# Shaping a minibinder against a UPF0225 protein

A protein surface that mixes oily and charged side chains poses a chemical dilemma. Covering the oily groups is favorable, but any polar group buried along with them loses its water and needs a new partner. That is the problem facing this 67-residue minibinder against the UPF0225 protein SAMN06296378_1899 from Salinibacterium xinjiangense, whose sequence here may represent a single domain.

Target: MKERARELKAFVGDEAARCPCRSGLRYGECCKPLHAGTSPAPTAERLMRSRFSAFATDDARYLLATWHSSTRPAGLTLDGTLRWTRLEILSRSRGGMLDNEGTVEFVAHFHSPDGRGSQRENSRFIRESGAWSYLDGVVE

Starting binder: QAAEPREYSEEEQREIARRFLEAGYAGAPEPTFKRWLREQGIPPSEAQVRRMYREYPYDPEFRRALR

Modelled complex:
Amino acid sequence: MKERARELKAFVGDEAARCPCRSGLRYGECCKPLHAGTSPAPTAERLMRSRFSAFATDDARYLLATWHSSTRPAGLTLDGTLRWTRLEILSRSRGGMLDNEGTVEFVAHFHSPDGRGSQRENSRFIRESGAWSYLDGVVE
Amino acid sequence: QAAEPREYSEEEQREIARRFLEAGYAGAPEPTFKRWLREQGIPPSEAQVRRMYREYPYDPEFRRALR
């Protein structure tokens, strides 16, 4: 399987490809169940990884669906000139299977027309009715 | 003739950030914001670009005010 899965955006049918979130798992065993809606994310980190994969595959629908309603943008335009390349999880606070709040601090790497870059963010997550949502974050 | 950067007031900075978010770029990295600013005309100073990118789009009070 070539890199076409990334270039085709939201190519969720290739379950055998490595997951864009770089967990080391295949997409079908990592983010696909979350993207397909067949499993909820069990932790804030898992939601964060699934959202990174959605950014990497230009899946605005999934990003909006997992955005908490109090902070959800009215619409989402993804910058097609970016290529998200790697996610590094730096730390976590709460956000486990028994929690209803949590944070994940991470660095997301990308290529842009201006060269390689990265964004460090400490993101907040909240779980309501069994579903984790992205609330907001502080870019560092 | 290219426009020169200038200093924007706090209220102007919030308005610029509001328009960026209204254009749908929530979650976009700083190069996207900088490119968008250039397309909009007179860019803010480098310090204010960094402040607007890092603070206003992700400020809960700012987001609540946008609702």

Every structure and binding outcome here is a computational prediction, and nothing has been measured. Each step mutates the incumbent, the best design so far. The first incumbent is the starting binder, which cannot be placed reliably on the target.

## Step 1: P29K

Q: Binder loop residue P29 has no dependable contacts yet. Is P29K worth synthesizing for tighter binding?

A: No, it is predicted to bind worse. Lysine trades a rigid ring for a flexible, charged chain, but the placement stays too uncertain to explain the loss.

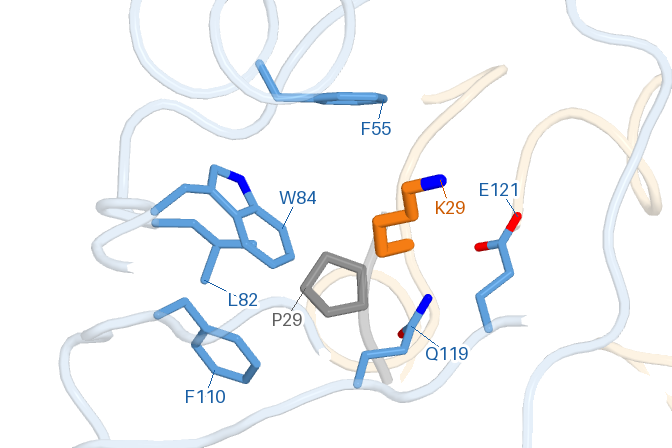
P29K near target L82, W84 and F110, with the old side chain gray, the new one orange and target residues blue. These views use one predicted model apiece and draw its polar contacts as dashes; the text counts only contacts that most of the models share.

## Step 2: Y25T

Q: Binder Y25, in the same loop, also has no known partner. If Y25T were the only difference, would binding stay the same?

A: No, predicted binding decreases. Losing the aromatic ring may remove useful surface, though there is still no trustworthy complex to check.

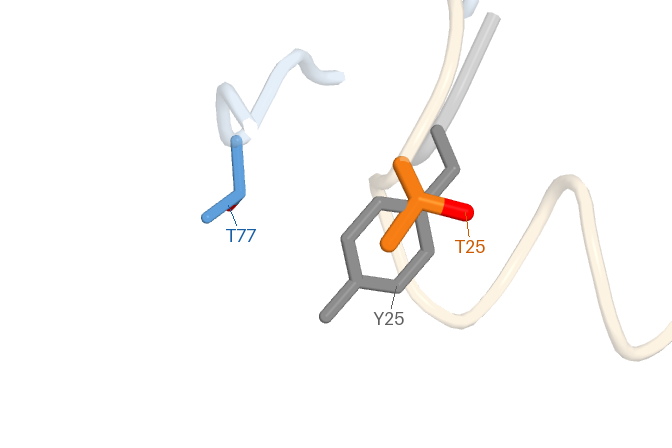
Y25T beside target T77.

## Step 3: G24K+A26I+R67Q

Q: These mutations alter the same binder loop and the C-terminus, where no contacts are established. Is G24K+A26I+R67Q a stronger binder?

A: No, it is computed to be weaker. The binder remains unsettled, and no single mutation can be blamed.

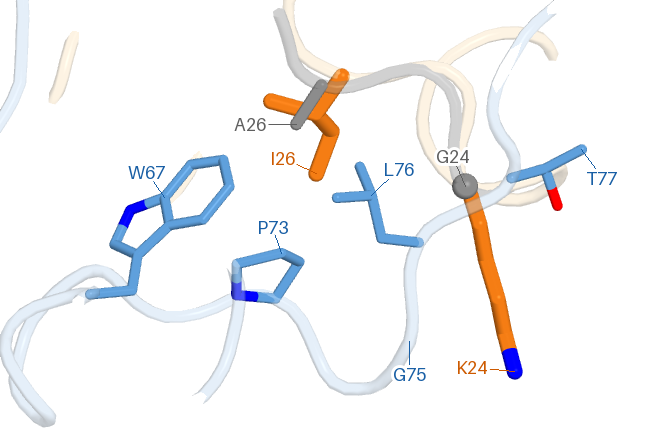
G24K and A26I near target W67, P73 and T77.

## Step 4: G24S+P29D+R63Y

Q: Binder G24 and P29 in the loop, and R63 in helix 4, all lack defined partners. Does G24S+P29D+R63Y weaken or strengthen the grip?

A: It weakens the predicted grip. Replacing glycine and proline could reshape the loop, but no reliable arrangement emerges. The starting binder remains the incumbent.

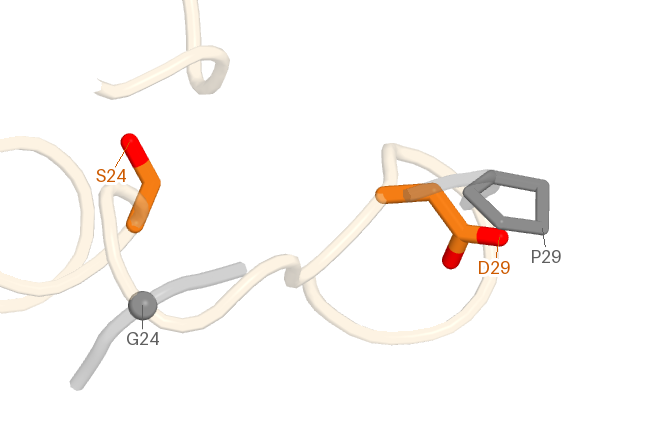
G24S and P29D, with the old binder overlaid on the new pose and no target residue close enough to draw.

## Step 5: G27L+A47R+Y53W

Q: Binder G27 is in the loop, while A47 and Y53 are in helix 3, all without established contacts. Is G27L+A47R+Y53W worth making?

A: Likely yes: predicted binding improves, and this becomes the incumbent. A defined interface appears, with binder L27 nestled against target F55, W67 and Y134, and binder W53 lying on target Q119 and V139. Binder R47 finds no lasting partner.

Leucine supplies a greasy side chain that suits aromatic neighbors, and tryptophan offers a broad face for packing. Both are plausible contributors, though neither is tested alone.

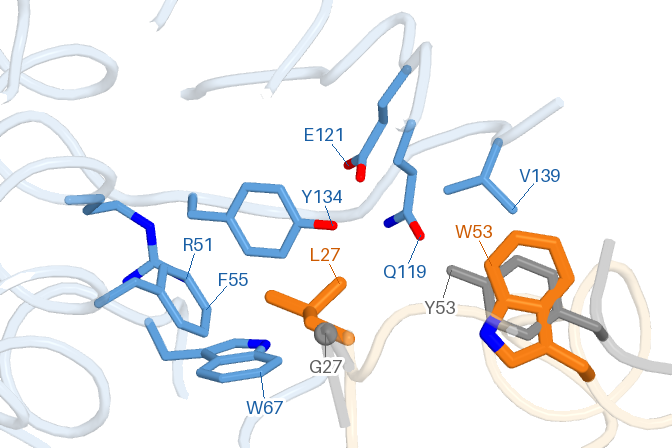
G27L and Y53W with target F55, W67, Y134, Q119 and V139.

## Step 6: P29L

Q: Binder P29 now rests against target L82, W84 and F110. With P29L as the only change, would binding hold steady?

A: No, predicted binding falls sharply, and the binder loses its defined placement. Leucine is hydrophobic too, so oiliness is evidently not enough. Proline's compact shape or its restraint on the backbone probably matters, which also fits the earlier lysine and aspartate variants.

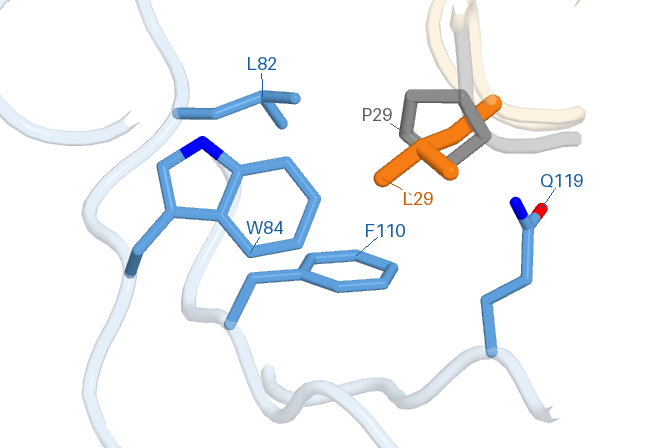
P29L with target L82, W84 and F110.

## Step 7: A3L

Q: Binder A3, in the N-terminal tail, makes no persistent contact. Is A3L a stronger binder?

A: Yes, it is predicted to be stronger and becomes the incumbent. The leucine does not engage the target either, so the contacts leave this gain unexplained.

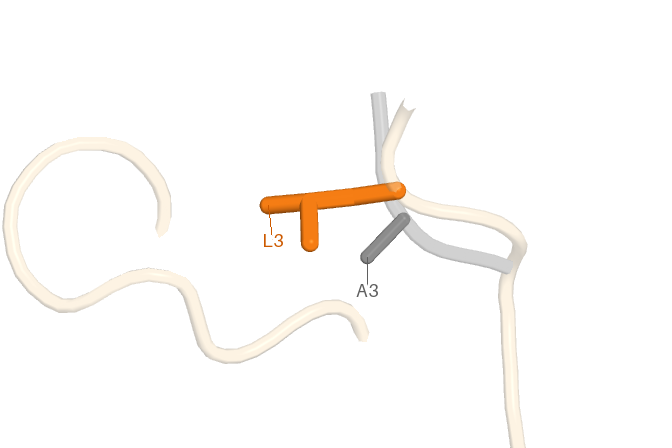
A3L, with no target residue close enough to draw.

## Step 8: A65S

Q: Binder A65 sits in helix 4 without a regular target partner. Does A65S loosen or tighten the grip?

A: It tightens the modelled grip and is carried forward. The serine itself stays out of the interface, but binder Y58 gains a hydrogen bond to target E121. Binder R64 gains a salt bridge with target D136 while also approaching the like-charged target R124. A subtle repositioning of this end of the binder may be responsible.

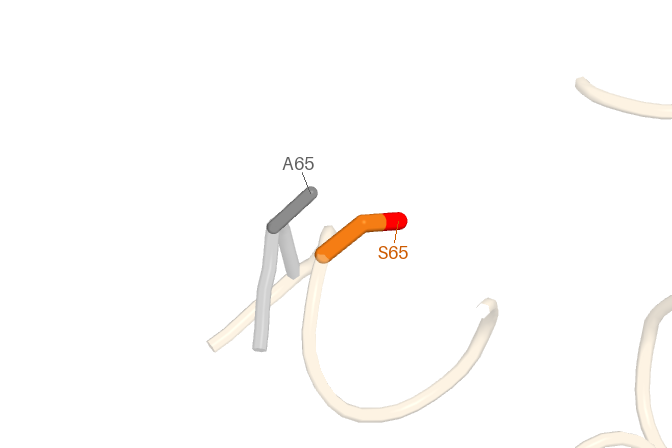
A65S, with no target residue within drawing range.

## Step 9: L27N+K34R+W53Y+D59G

Q: Binder L27 touches target F55, W67 and Y134, and binder W53 covers target Q119 and V139. Binder K34 (helix 2) and D59 (a loop) have no stable partners. Is L27N+K34R+W53Y+D59G worth synthesizing?

A: No, it is expected to bind worse and is dropped. Binder N27 keeps the aromatic neighbors and adds a hydrogen bond to target Y134. Binder Y53 hydrogen bonds to target Q119 and still touches V139, while binder R67 bonds to the backbone of target S70. Binder R34 and G59 stay unengaged.

Meanwhile, binder Y58 loses its hydrogen bonds to target Q119 and E121, along with its packing on E121. That loss, or the cost of burying a polar amide among aromatic rings, may outweigh the new bonds. The mutations cannot be judged separately.

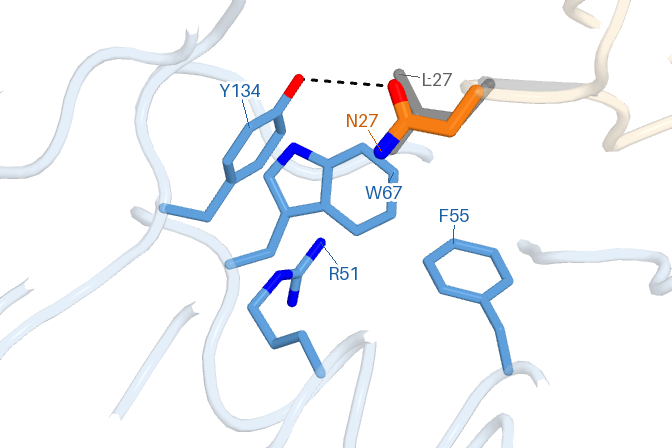
L27N with target F55, W67 and Y134.

## Step 10: G24Q

Q: Binder G24 forms a backbone-to-backbone hydrogen bond with target T77. Would binding stay the same with G24Q alone?

A: No, predicted binding drops steeply, and the complex is no longer well defined. Glutamine can make the same backbone bond in principle, so the loop probably needs glycine's small size or unusual backbone angles. The earlier lysine and serine variants are consistent with this, though they carry other mutations.

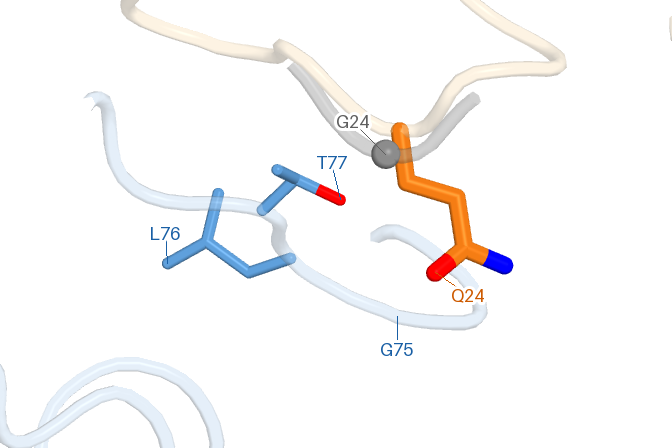
G24Q beside target G75, L76 and T77.

## Step 11: D59N

Q: Binder D59, between helices 3 and 4, has no steady hold on the target. Is D59N a stronger binder?

A: Yes, it is computed to be stronger and takes over as incumbent. Binder N59 remains unpaired, while binder R67 gains a hydrogen bond to the backbone of target S70. Removing a negative charge may help near an acidic surface. However, step 9 also removes that charge and gains that bond, so neither guarantees improvement.

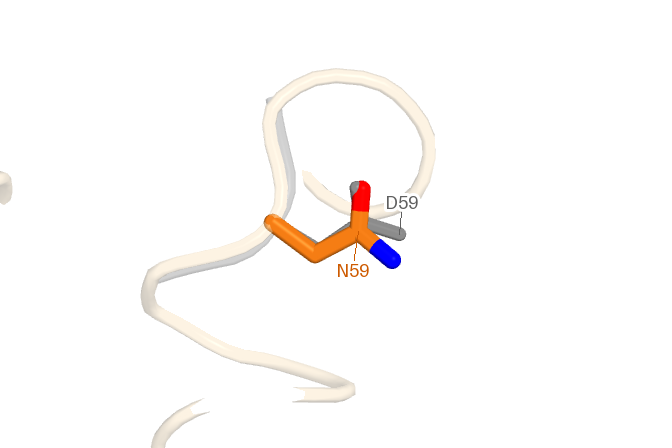
D59N, with no target residue near enough to show.

## Step 12: A26V

Q: Binder A26 leans on target W67 and P73. Does A26V weaken or strengthen the grip?

A: Neither: the predicted grip is essentially unchanged, and the incumbent stays. Valine meets the same residues, suggesting room for a slightly larger nonpolar group but little reward for it.

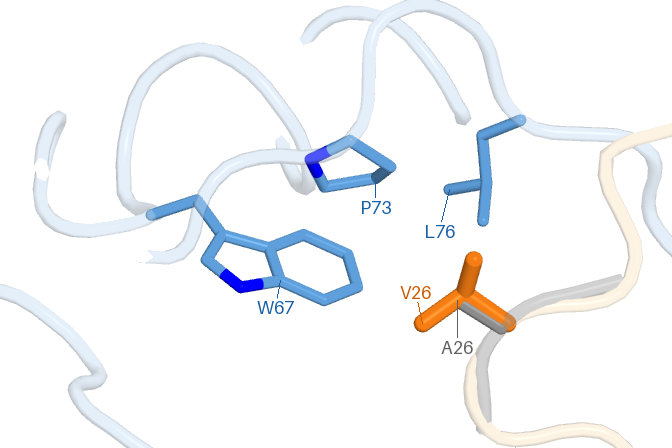
A26V with target W67, P73 and L76.

## Step 13: A26V+V49I+P57A+R64A

Q: Binder A26 touches target W67 and P73, binder V49 and P57 in helix 3 lack partners, and binder R64 lies near target R124. Is A26V+V49I+P57A+R64A worth making?

A: Likely yes, since predicted binding improves and this becomes the incumbent. Binder V26 keeps the same neighbors, while I49, A57 and A64 make no lasting contacts. Binder P31 gains packing on target S112, and binder R63 hydrogen bonds to the backbone of target T71. In exchange, binder R54 stops packing on target V139, and binder R67 lets go of target S70 and T71.

A26V is neutral alone, so the gain probably involves the other mutations. R64A removes a repulsion between positive charges, and P57A may steady the helix, but neither effect is isolated.

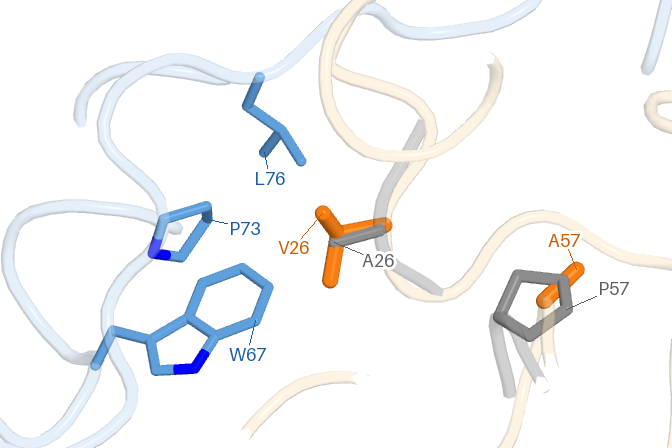
A26V and P57A, with target W67, P73 and L76.

## Step 14: F33L

Q: Binder F33, in helix 2, does not consistently touch the target. Would F33L alone leave binding as it is?

A: No, predicted binding decreases, so phenylalanine stays. The leucine makes no target contact either, yet binder P31 loses target S112 and binder R63 loses its bond to target T71. The larger ring may support the fold that positions these residues.

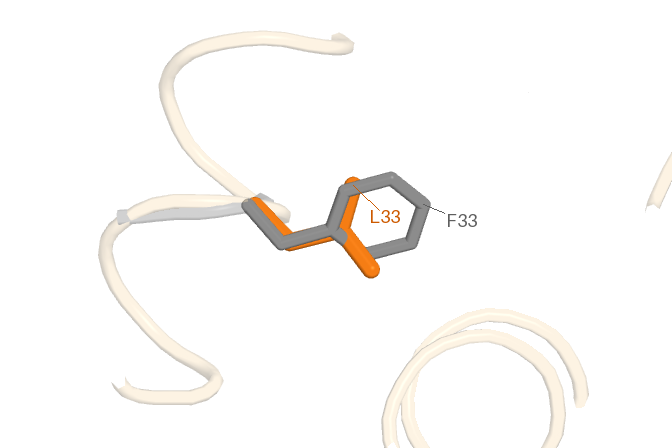
F33L, with no target residue close enough to draw.

## Step 15: E46D

Q: Binder E46, in helix 3, has no persistent target partner. Is E46D a stronger binder?

A: No, it is predicted to bind about as well and is not kept. Aspartate preserves the charge and likewise stays out of the interface.

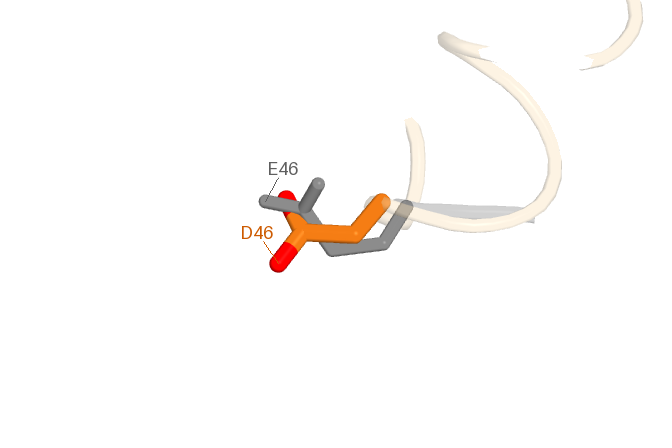
E46D, with no target residue in range.

## Step 16: R14K

Q: Binder R14, in helix 1, makes no regular contact with the target. Does R14K weaken or strengthen the grip?

A: Neither: the modelled grip is much the same, and the incumbent stands. One positive side chain replaces another, with no target contact gained.

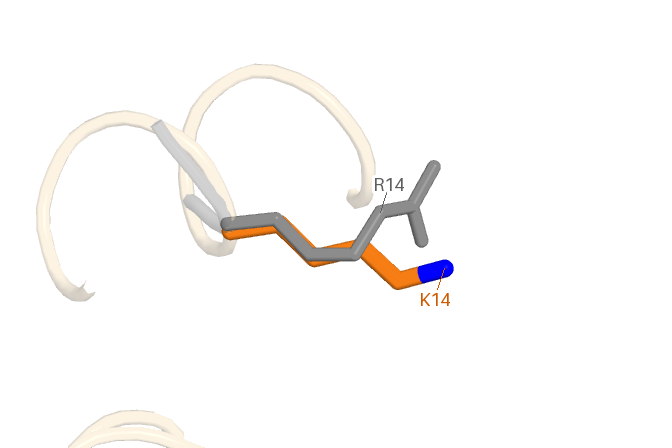
R14K, with no target residue near enough to show.

## What this target wants

The best design comes from step 13 and carries A3L+A26V+G27L+A47R+V49I+Y53W+P57A+D59N+R64A+A65S. Its interface is confidently modelled, and its predicted binding is far better than that of the start.

Final binder: QALEPREYSEEEQREIARRFLEAGYVLAPEPTFKRWLREQGIPPSERQIRRMWREYAYNPEFRASLR

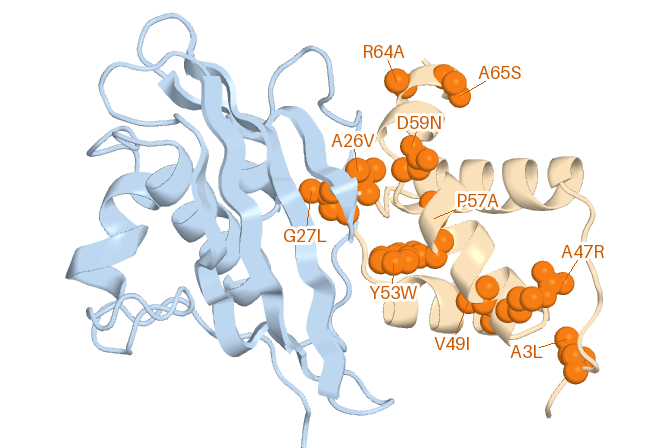
The final complex, with the target pale blue, the binder pale orange and side chains that differ from the start as orange spheres.

The predictions favor a binder loop with a precise shape and a nonpolar face. Binder G24, together with A23, offers backbone hydrogen bonds to target T77, and binder Y25 rests on that same residue. Alanine or valine at binder position 26 suits target W67 and P73. Binder L27 meets target F55, W67 and Y134, while binder P29 fits against target L82, W84 and F110.

Next door, binder P31 covers target F110 and S112. Polar side chains then take over, with binder T32 and R35 engaging target D79, and R35 also reaching target T81.

From helix 3, the models favor aromatics: binder W53 over target Q119 and V139, and binder Y58 hydrogen bonding to target Q119 and E121. Binder P60 touches target D136, and binder R54 and R63 bond to the backbones of target E140 and T71, respectively.

The clearest things to avoid, by prediction, are replacing binder G24 or P29 and shrinking binder F33. More tentatively, the models disfavor a polar residue at binder position 27, an acid at 59 and a positive charge at 64 near target R124.